User: What is the target, and where does the binder sit?

Reply: The target is the ribonuclease VapC, and the site is a mostly helical surface with adjoining loops. All structures and binding outcomes here are computed predictions, untested by experiment.

User: Here is the target: MFIIETDVIYAVMKREDPLKSRARLILRKARKLYCSSATLVEVLSVLKALGEFESIAPKIGVLGNLPNIGFLPVTPEIADKAARIHLKKQLTFFDSFYAATALALDATLVSSDTAFEGVPGLKYMPISEYVSEVLGESIT

And the starting 66-residue minibinder: QNPDKVMLDAAILLFLSEKDATDEHIEEAKAYIEIFKKYPRFKIVVDTLRENLKTLKRLVAEAKAQ

This is the structural model for those sequences.
């Protein structure tokens, strides 16, 4: 079970992002991926801070129609775990939710952010490793 | 065409930066509407594409006026 987080979703949504080609490849080729619903909140929060909320927020619901992505709820148990991770300064606020979701489900978190490597018990995979080892795609 | 196969491309079009809008994007949006409108499960996508089409037409017209 693989969980993608905000950096993959955001890279596909933005015109200029270094992850854009890899994010598109992942979303086209992966058989099934999961994403925390907290990603939707983080994307909206970032867009609000950038003054882009009004242009993008009415469109966010179409992400629910992506055929190979499941959106996972933020349960009270996951929120408690995320809060504890964040209080220990292990991760930033939103990243703590992605780690907590992956820990609760014993899932592998796929991300470009190496901060996840330091979280005890978390199965972490870099995006480059997911593309090469799970999708079997070469980067030339 | 299978709507699931083009859903990612439709989402990418919908999240296009306003500064990048072109006539080709207008035609692409029209084509997606014709595909998705055949399938009730994509009602949110169709409604969103129709609103975006209005915005794309305005932005392209404004860009040409400069």
């Amino acid at each position: 079970m693989f969980i993608i987080e905000t950096d993959v979703i955001y890279a596909v949504m933005k015109r200029e992002d270094p992850l854009k080609s890899r994010a598109r490849l992942i979303l086209r080729k992966a058989r099934k991926l999961y994403c925390s619903s907290a990603t939707l909140v983080e994307v909206l929060s970032v867009l609000k801070a950038l003054g882009e909320f009004e242009s993008i927020a009415p469109k966010i619901g179409v992400l629910g129609n992506l055929p190979n992505i499941g959106f996972l709820p933020v349960t009270p148990e996951i929120a408690d775990k995320a809060a504890r991770i964040h209080l220990k300064k292990q991760l930033t606020f939103f990243d703590s939710f992605y780690a907590a979701t992956a820990l609760a489900l014993d899932a592998t978190l796929v991300s470009s952010d190496t901060a996840f490597e330091g979280v005890p018990g978390l199965k972490y995979m870099p995006i480059s490793e997911y593309v090469s080892e799970v999708l079997g795609e070469s980067i030339t | 065409q299978n709507p699931d196969k083009v859903m990612l491309d439709a989402a990418i079009l919908l999240f296009l930066s306003e500064k990048d809008a072109t006539d080709e994007h207008i035609e692409e949006a029209k084509a997606y509407i014709e595909i998705f409108k055949k399938y009730p499960r994509f009602k949110i996508v169709v409604d969103t594409l129709r609103e975006n089409l209005k915005t794309l037409k305005r932005l392209v017209a404004e860009a040409k006026a400069q």

What do the binder swaps M7Q, D9W, E18Q and D20Q do?

Reply: Met7 lies against target Asn65, Leu66 and Pro67, Glu18 grazes Ser55, and Asp9 and Asp20 pair with Arg28 and Arg15. Predicted affinity falls sharply, and no reliable pose emerges. Losing nonpolar packing and salt bridges together may explain it.

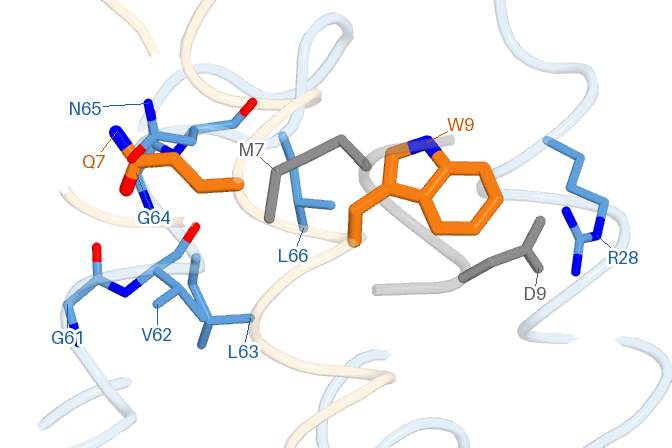
D9W and M7Q on the earlier pose near target Arg28 and Leu66, with old side chains gray, new ones orange and target residues blue. Here and below, any dashes link polar atoms that lie close in one sampled model; the text follows the consensus of the predictions, so the two can differ.

User: What about A11S, F15Y, E18P and F42M?

Reply: Phe15 nestles among target Met13, Ile56, Lys59, Val62 and Leu63. Ala11 grazes Leu66, Glu18 grazes Ser55, and Phe42 meets Asn65. The mutant is far less likely to bind, by the model, and has no dependable placement. Added hydroxyls may suit this greasy patch poorly.

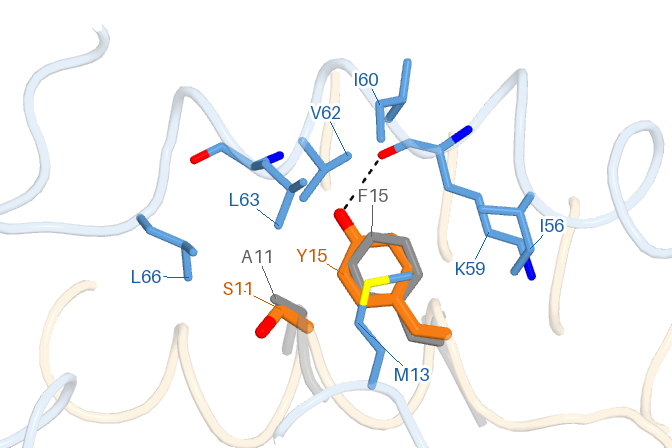
F15Y and A11S near target Met13, Ile56 and Leu66.

User: And M7Y, L8A, D9N and F15G?

Reply: Besides the Met7, Asp9 and Phe15 contacts, this alters Leu8, which touches target Leu27, Arg28 and Leu66. Predicted affinity plunges, leaving no clear pose. Alanine and glycine probably leave hydrophobic space unfilled.

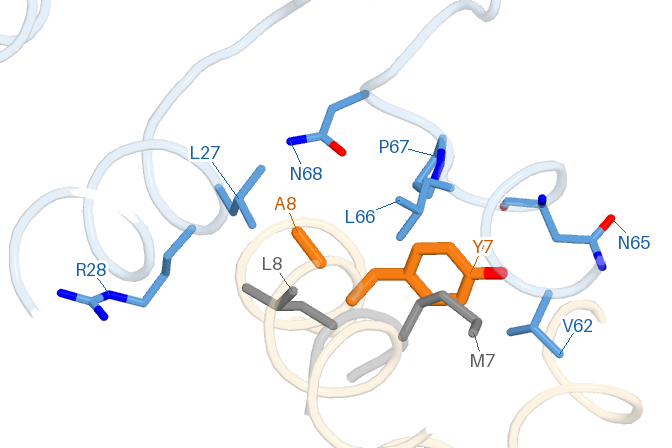
M7Y and L8A near target Leu27 and Leu66.

User: Suppose it is M7W with F15I?

Reply: Met7 covers target Leu66, and Phe15 the Met13 pocket. The pair is predicted to weaken binding greatly, with no settled pose. Both stay hydrophobic, so shape probably matters too.

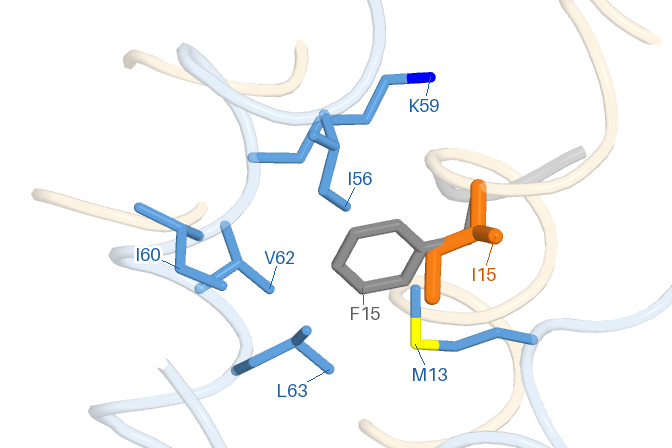
F15I among target Met13, Ile56 and Leu63.

User: How do L14A and T48D fare?

Reply: Both old residues touch target Val62 and Lys59, with Leu14 making a backbone hydrogen bond to the latter. Predicted affinity falls steeply, and placement is uncertain. Val62 may be losing nonpolar cover while gaining a charged neighbor.

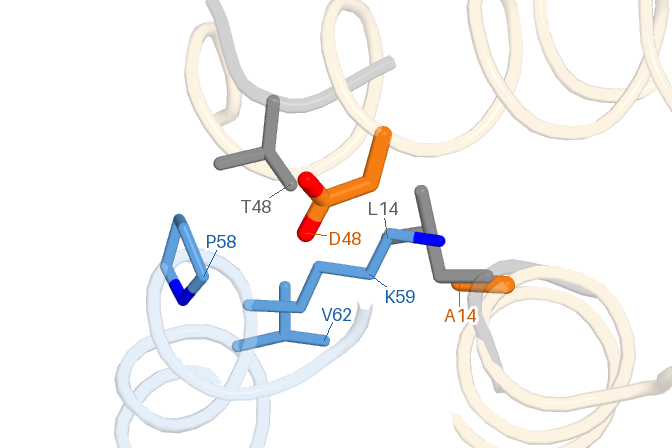
T48D and L14A beside target Lys59 and Val62.

User: What happens with L16N and V45A?

Reply: Leu16 has no lasting partner, while Val45 rests on target Val62 and Asn65. Predicted affinity rises, making this the running best. Asn16 hydrogen-bonds to the target's Arg15 backbone, Ala45 makes a backbone hydrogen bond to Asn65, and binder Lys19 pairs with Glu52. These polar links plausibly help, though neither swap is isolated.

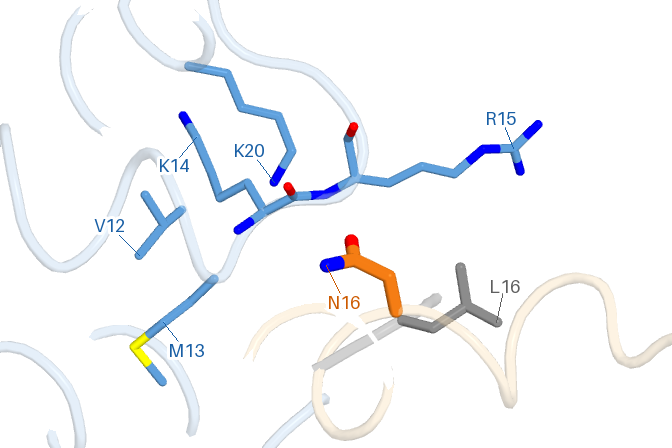
L16N near target Lys14 and Arg15.

User: From there, M7F, F15R, F42R and A45Y?

Reply: Phe15 fills its pocket, and the others contact target Asn65. By the model, binding is much less likely. The binder relocates, its Arg15 pairing with target Asp106, and Phe7 and Tyr45 meeting target Tyr34. The original pocket probably disfavors a buried charge.

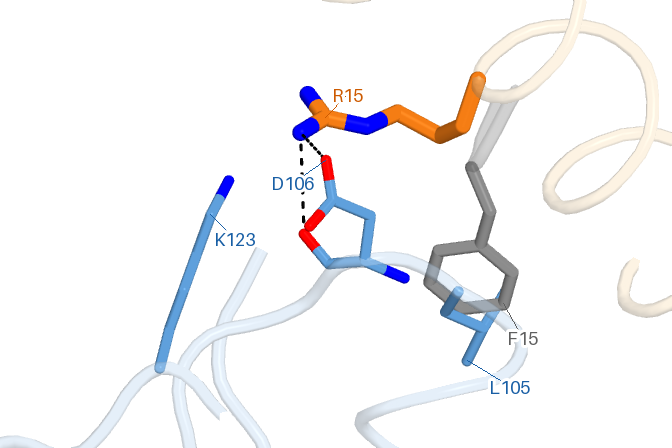
F15R near target Asp106 and Lys123, with the old binder laid onto the new pose.

User: What of D4Y, A11E, L14D and F42Q?

Reply: Asp4 touches target Pro67, Phe42 meets Asn65, and Leu14 covers Val62, which Ala11 brushes. Predicted affinity drops heavily, without a credible pose. Carboxylates around nonpolar Val62 are a likely cost.

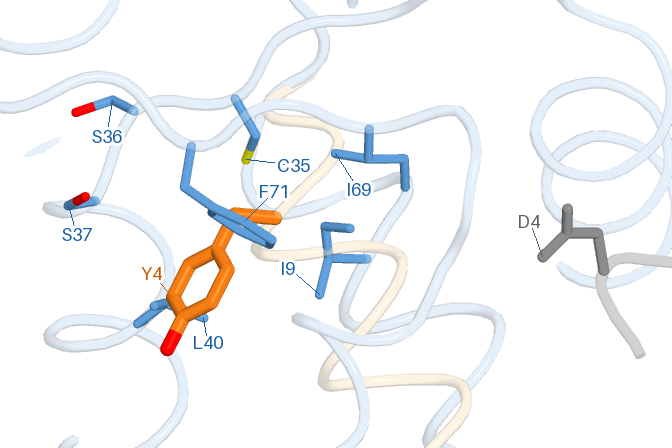
D4Y laid onto the earlier pose, with target Ile9, Leu40 and Phe71.

User: And K5E, L13F, A45V and K57E?

Reply: Only Ala45 has a steady partner, target Asn65. These swaps are predicted to strengthen binding, and the mutant becomes the running best. Restored Val45 contacts target Val62 and Asn65, Met7 regains Pro67, and Ile12 reaches Val12. Binder Phe15 and Ile44 leave Val62, and the Lys19 salt bridge goes. Packing may improve overall, but the other three swaps could contribute indirectly.

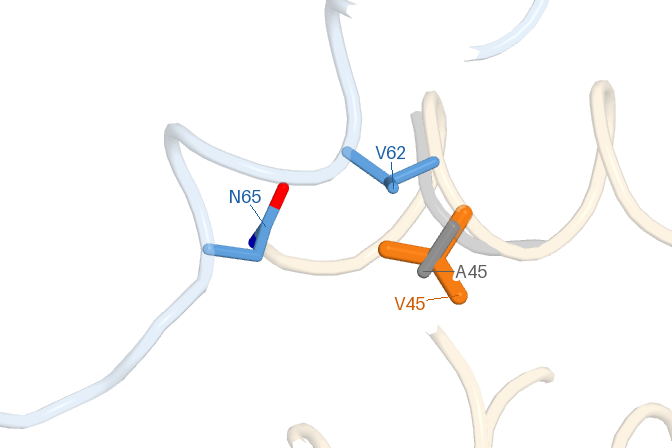
A45V beside target Val62 and Asn65.

User: How about D4L, D9S, N16A and E18G?

Reply: Asp4 touches target Pro67, Asn16 bonds to Arg15, Asp9 now pairs with Arg24 and Arg28, and Glu18 with Lys59. Predicted affinity falls a long way, with no trustworthy pose, probably because these basic residues lose their partners.

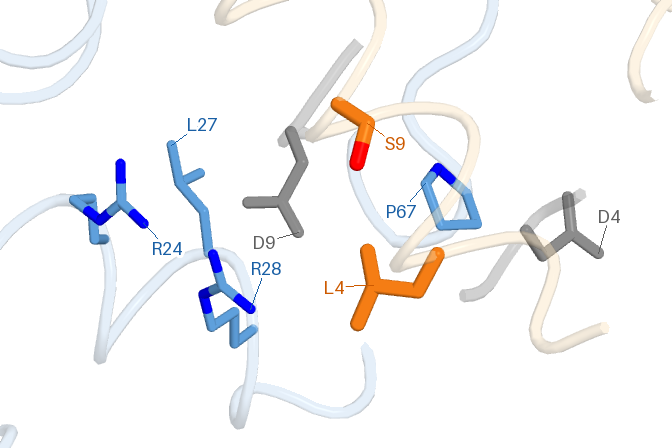
D4L and D9S on the earlier pose near target Arg24, Arg28 and Pro67.

User: What do M7N and F15R do?

Reply: Met7 spans target Val62 and Asn65 through Pro67, while Phe15 occupies the Met13 pocket. The model finds this mutant far less likely to bind and cannot place it reliably. Polar replacements presumably suit these hydrophobic surfaces badly.

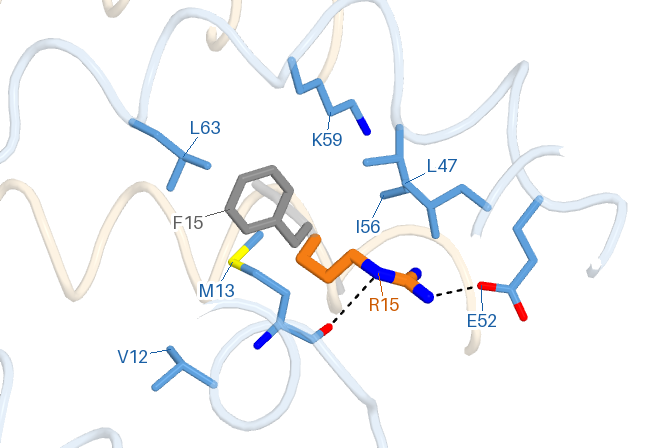
F15R among target Met13, Ile56 and Leu63.

User: And P3V with A11M?

Reply: Pro3 has no stable contact, and Ala11 just brushes target Val62. Predicted affinity falls sharply. Met11 reaches target Val62, Leu63, Asn65 and Leu66, but binder Met7 and Leu8 both lose Leu66. The added bulk seems to displace its neighbors.

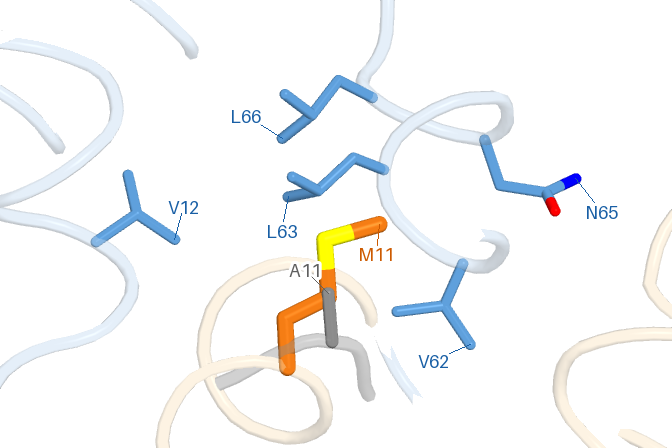
A11M near target Val62, Leu63 and Leu66.

User: What about M7L, A11L, V45A and E57K?

Reply: Met7, Val45 and, lightly, Ala11 share target Val62, while Glu57 lacks a partner. The set is predicted to weaken binding severely. Leu11 contacts target Val62, Leu63 and Leu66, but Leu7 misses Val62 and Pro67, Ala45 loses Val62, and Phe15 loses Leu63. Crowding at position 11 may again contribute.

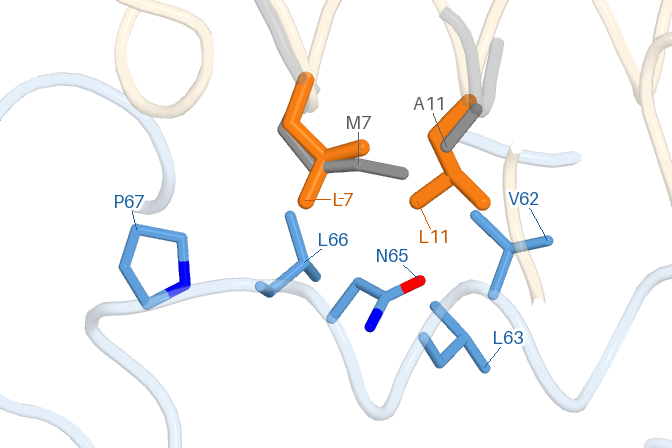
M7L and A11L near target Val62, Leu66 and Pro67.

User: How do I12E, L14Q, F15M and I44T fare?

Reply: Ile12 touches target Val12 and Arg24, Leu14 covers Val62, Phe15 fills its pocket, and Ile44 meets Gly61. Predicted affinity falls steeply. Glu12 forms salt bridges with target Lys20 and Arg24, but Met15 misses Ile56, Gln14 and Val45 lose Val62, and Thr44 disengages. The new charge pairs apparently cannot replace that packing.

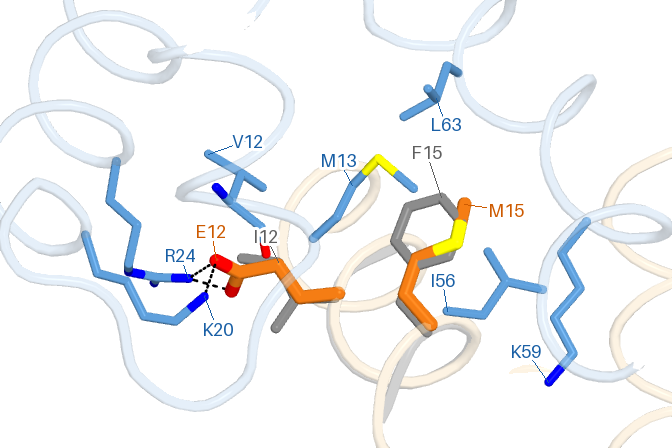
F15M and I12E near target Met13, Lys20, Arg24 and Ile56.

User: Suppose D4E, M7D, A11L and F15Y?

Reply: Asp4 and Met7 share target Pro67, Ala11 skims Val62, and Phe15 reaches Leu63. Binding becomes far less likely, by the model. Leu11 gains contacts, but Glu4 and Asp7 hardly engage, and Tyr15 bonds to the target's Lys59 backbone while losing Leu63. Lost packing probably outweighs the gains.

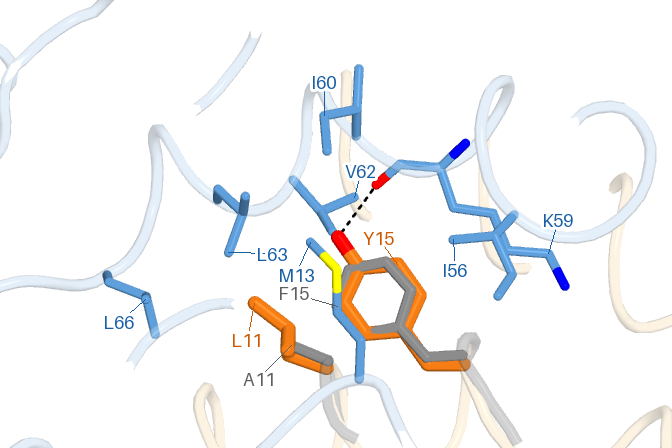
F15Y and A11L near target Lys59, Leu63 and Leu66.

User: And M7L with N16H?

Reply: Met7 contacts target Val62, Asn65, Leu66 and Pro67, and Asn16 bonds to the Arg15 backbone. Predicted affinity drops greatly. Leu7 keeps only Asn65 and Leu66, while His16 bonds to target Lys20 and the Val12 and Lys14 backbones. Binder Lys19 approaches target Arg15, so repulsion may compound leucine's shorter reach.

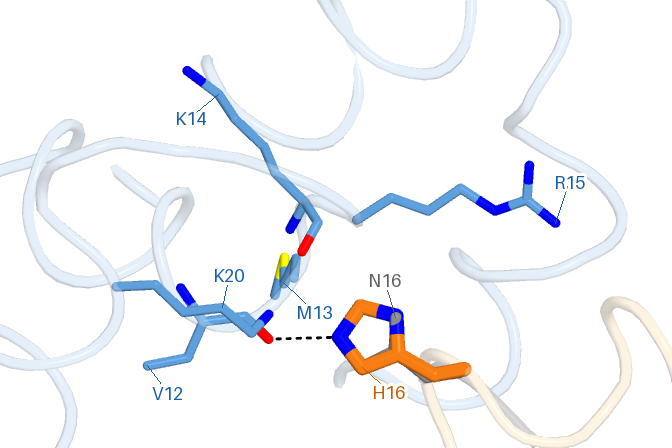
N16H near target Val12, Lys14 and Lys20.

User: What of D4M, M7F, I12E and E62K?

Reply: Asp4 and Met7 share target Pro67, Ile12 touches Val12 and Arg24, and Glu62 has no regular partner. The mutant is predicted to bind much more weakly. Met4 adds target Leu27 and Arg28, and Glu12 pairs with Lys20 and Arg24. However, Phe7 misses Val62 and Pro67, Leu8 loses Arg28 and Leu66, and Asp9 loses Arg28. The first helix probably sits less snugly.

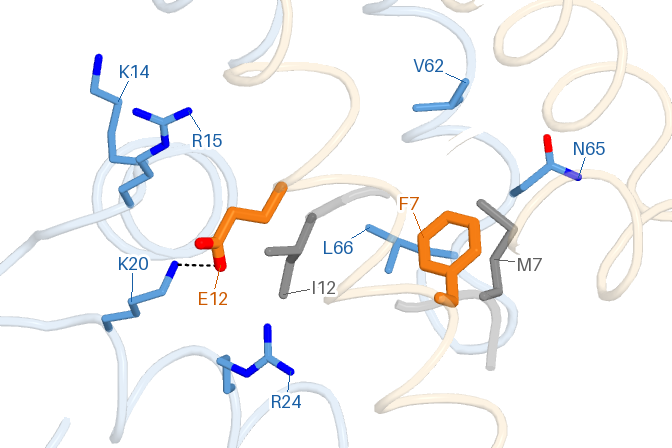
I12E and M7F near target Lys20, Arg24 and Leu66.

User: What happens with L8M, I12V, N16E and E18Y?

Reply: Leu8 touches target Leu27, Arg28 and Leu66, Ile12 meets Val12 and Arg24, Asn16 bonds to Arg15, and Glu18 pairs with Lys59. Predicted affinity falls. Met8 trades target Arg28 for Val12, binder Val12 keeps only Arg24, Glu16 pairs with Lys20, and Tyr18 rests on Ser55. Giving up the Arg15 and Lys59 links may be the cost.

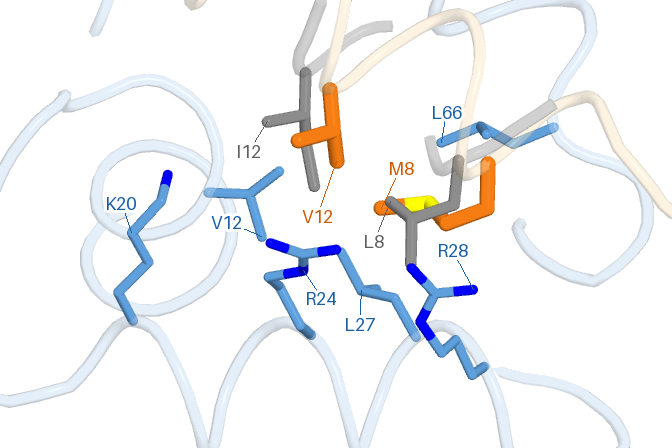
L8M and I12V near target Val12, Arg24 and Leu27.

User: And F15L with V45R?

Reply: Phe15 sits among target Met13, Ile56, Lys59 and Leu63, and Val45 against Val62 and Asn65. By the model, binding is far less likely, with no convincing pose. Leucine may underfill the pocket, and arginine may crowd Val62.

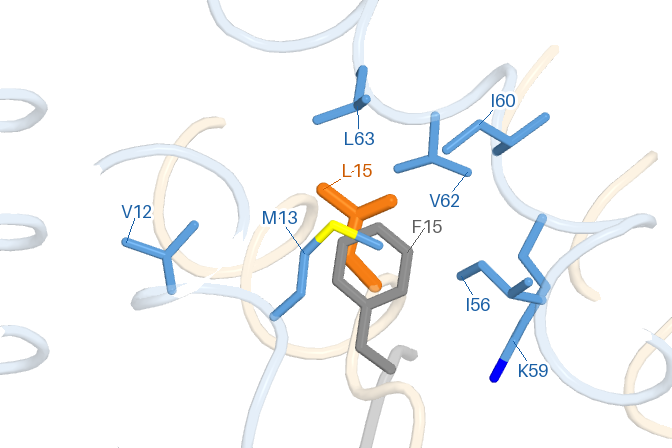
F15L among target Met13, Ile56 and Leu63.

User: Which design is best overall, and what does this target want?

Reply: The best carries K5E, L13F, L16N and K57E, with predicted affinity far above the starting design's. Its sequence is: QNPDEVMLDAAIFLFNSEKDATDEHIEEAKAYIEIFKKYPRFKIVVDTLRENLKTLERLVAEAKAQ

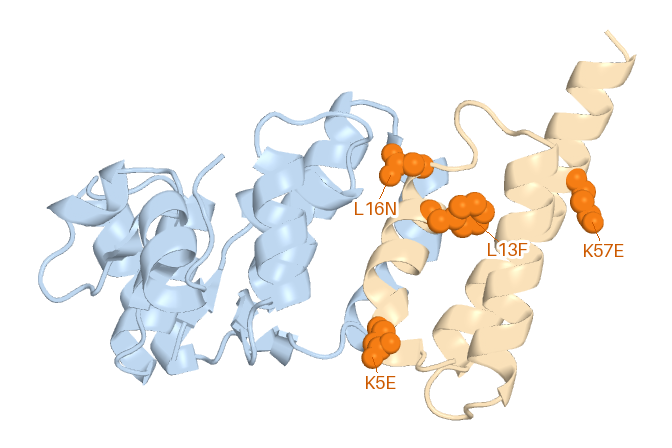
The final complex, with the target pale blue, the binder pale orange and the changed side chains as orange spheres.

The predictions favor a nonpolar face on the binder's first helix: flexible Met7 and Leu8 over target Leu66, Ile12 against target Val12, and aromatic Phe15 in the target's Met13 pocket, with position 11 kept small. Binder Leu14, Val45 and Thr48 cover target Val62. Around that core, they favor acidic Asp9 and Glu18 facing target Arg24, Arg28 and Lys59, and Asn16 bonding to the target's Arg15 backbone.

They disfavor replacing Met7 or Phe15, adding bulk at position 11, and placing charges beside target Val62. Because the swaps come in groups, each single-position preference remains an inference.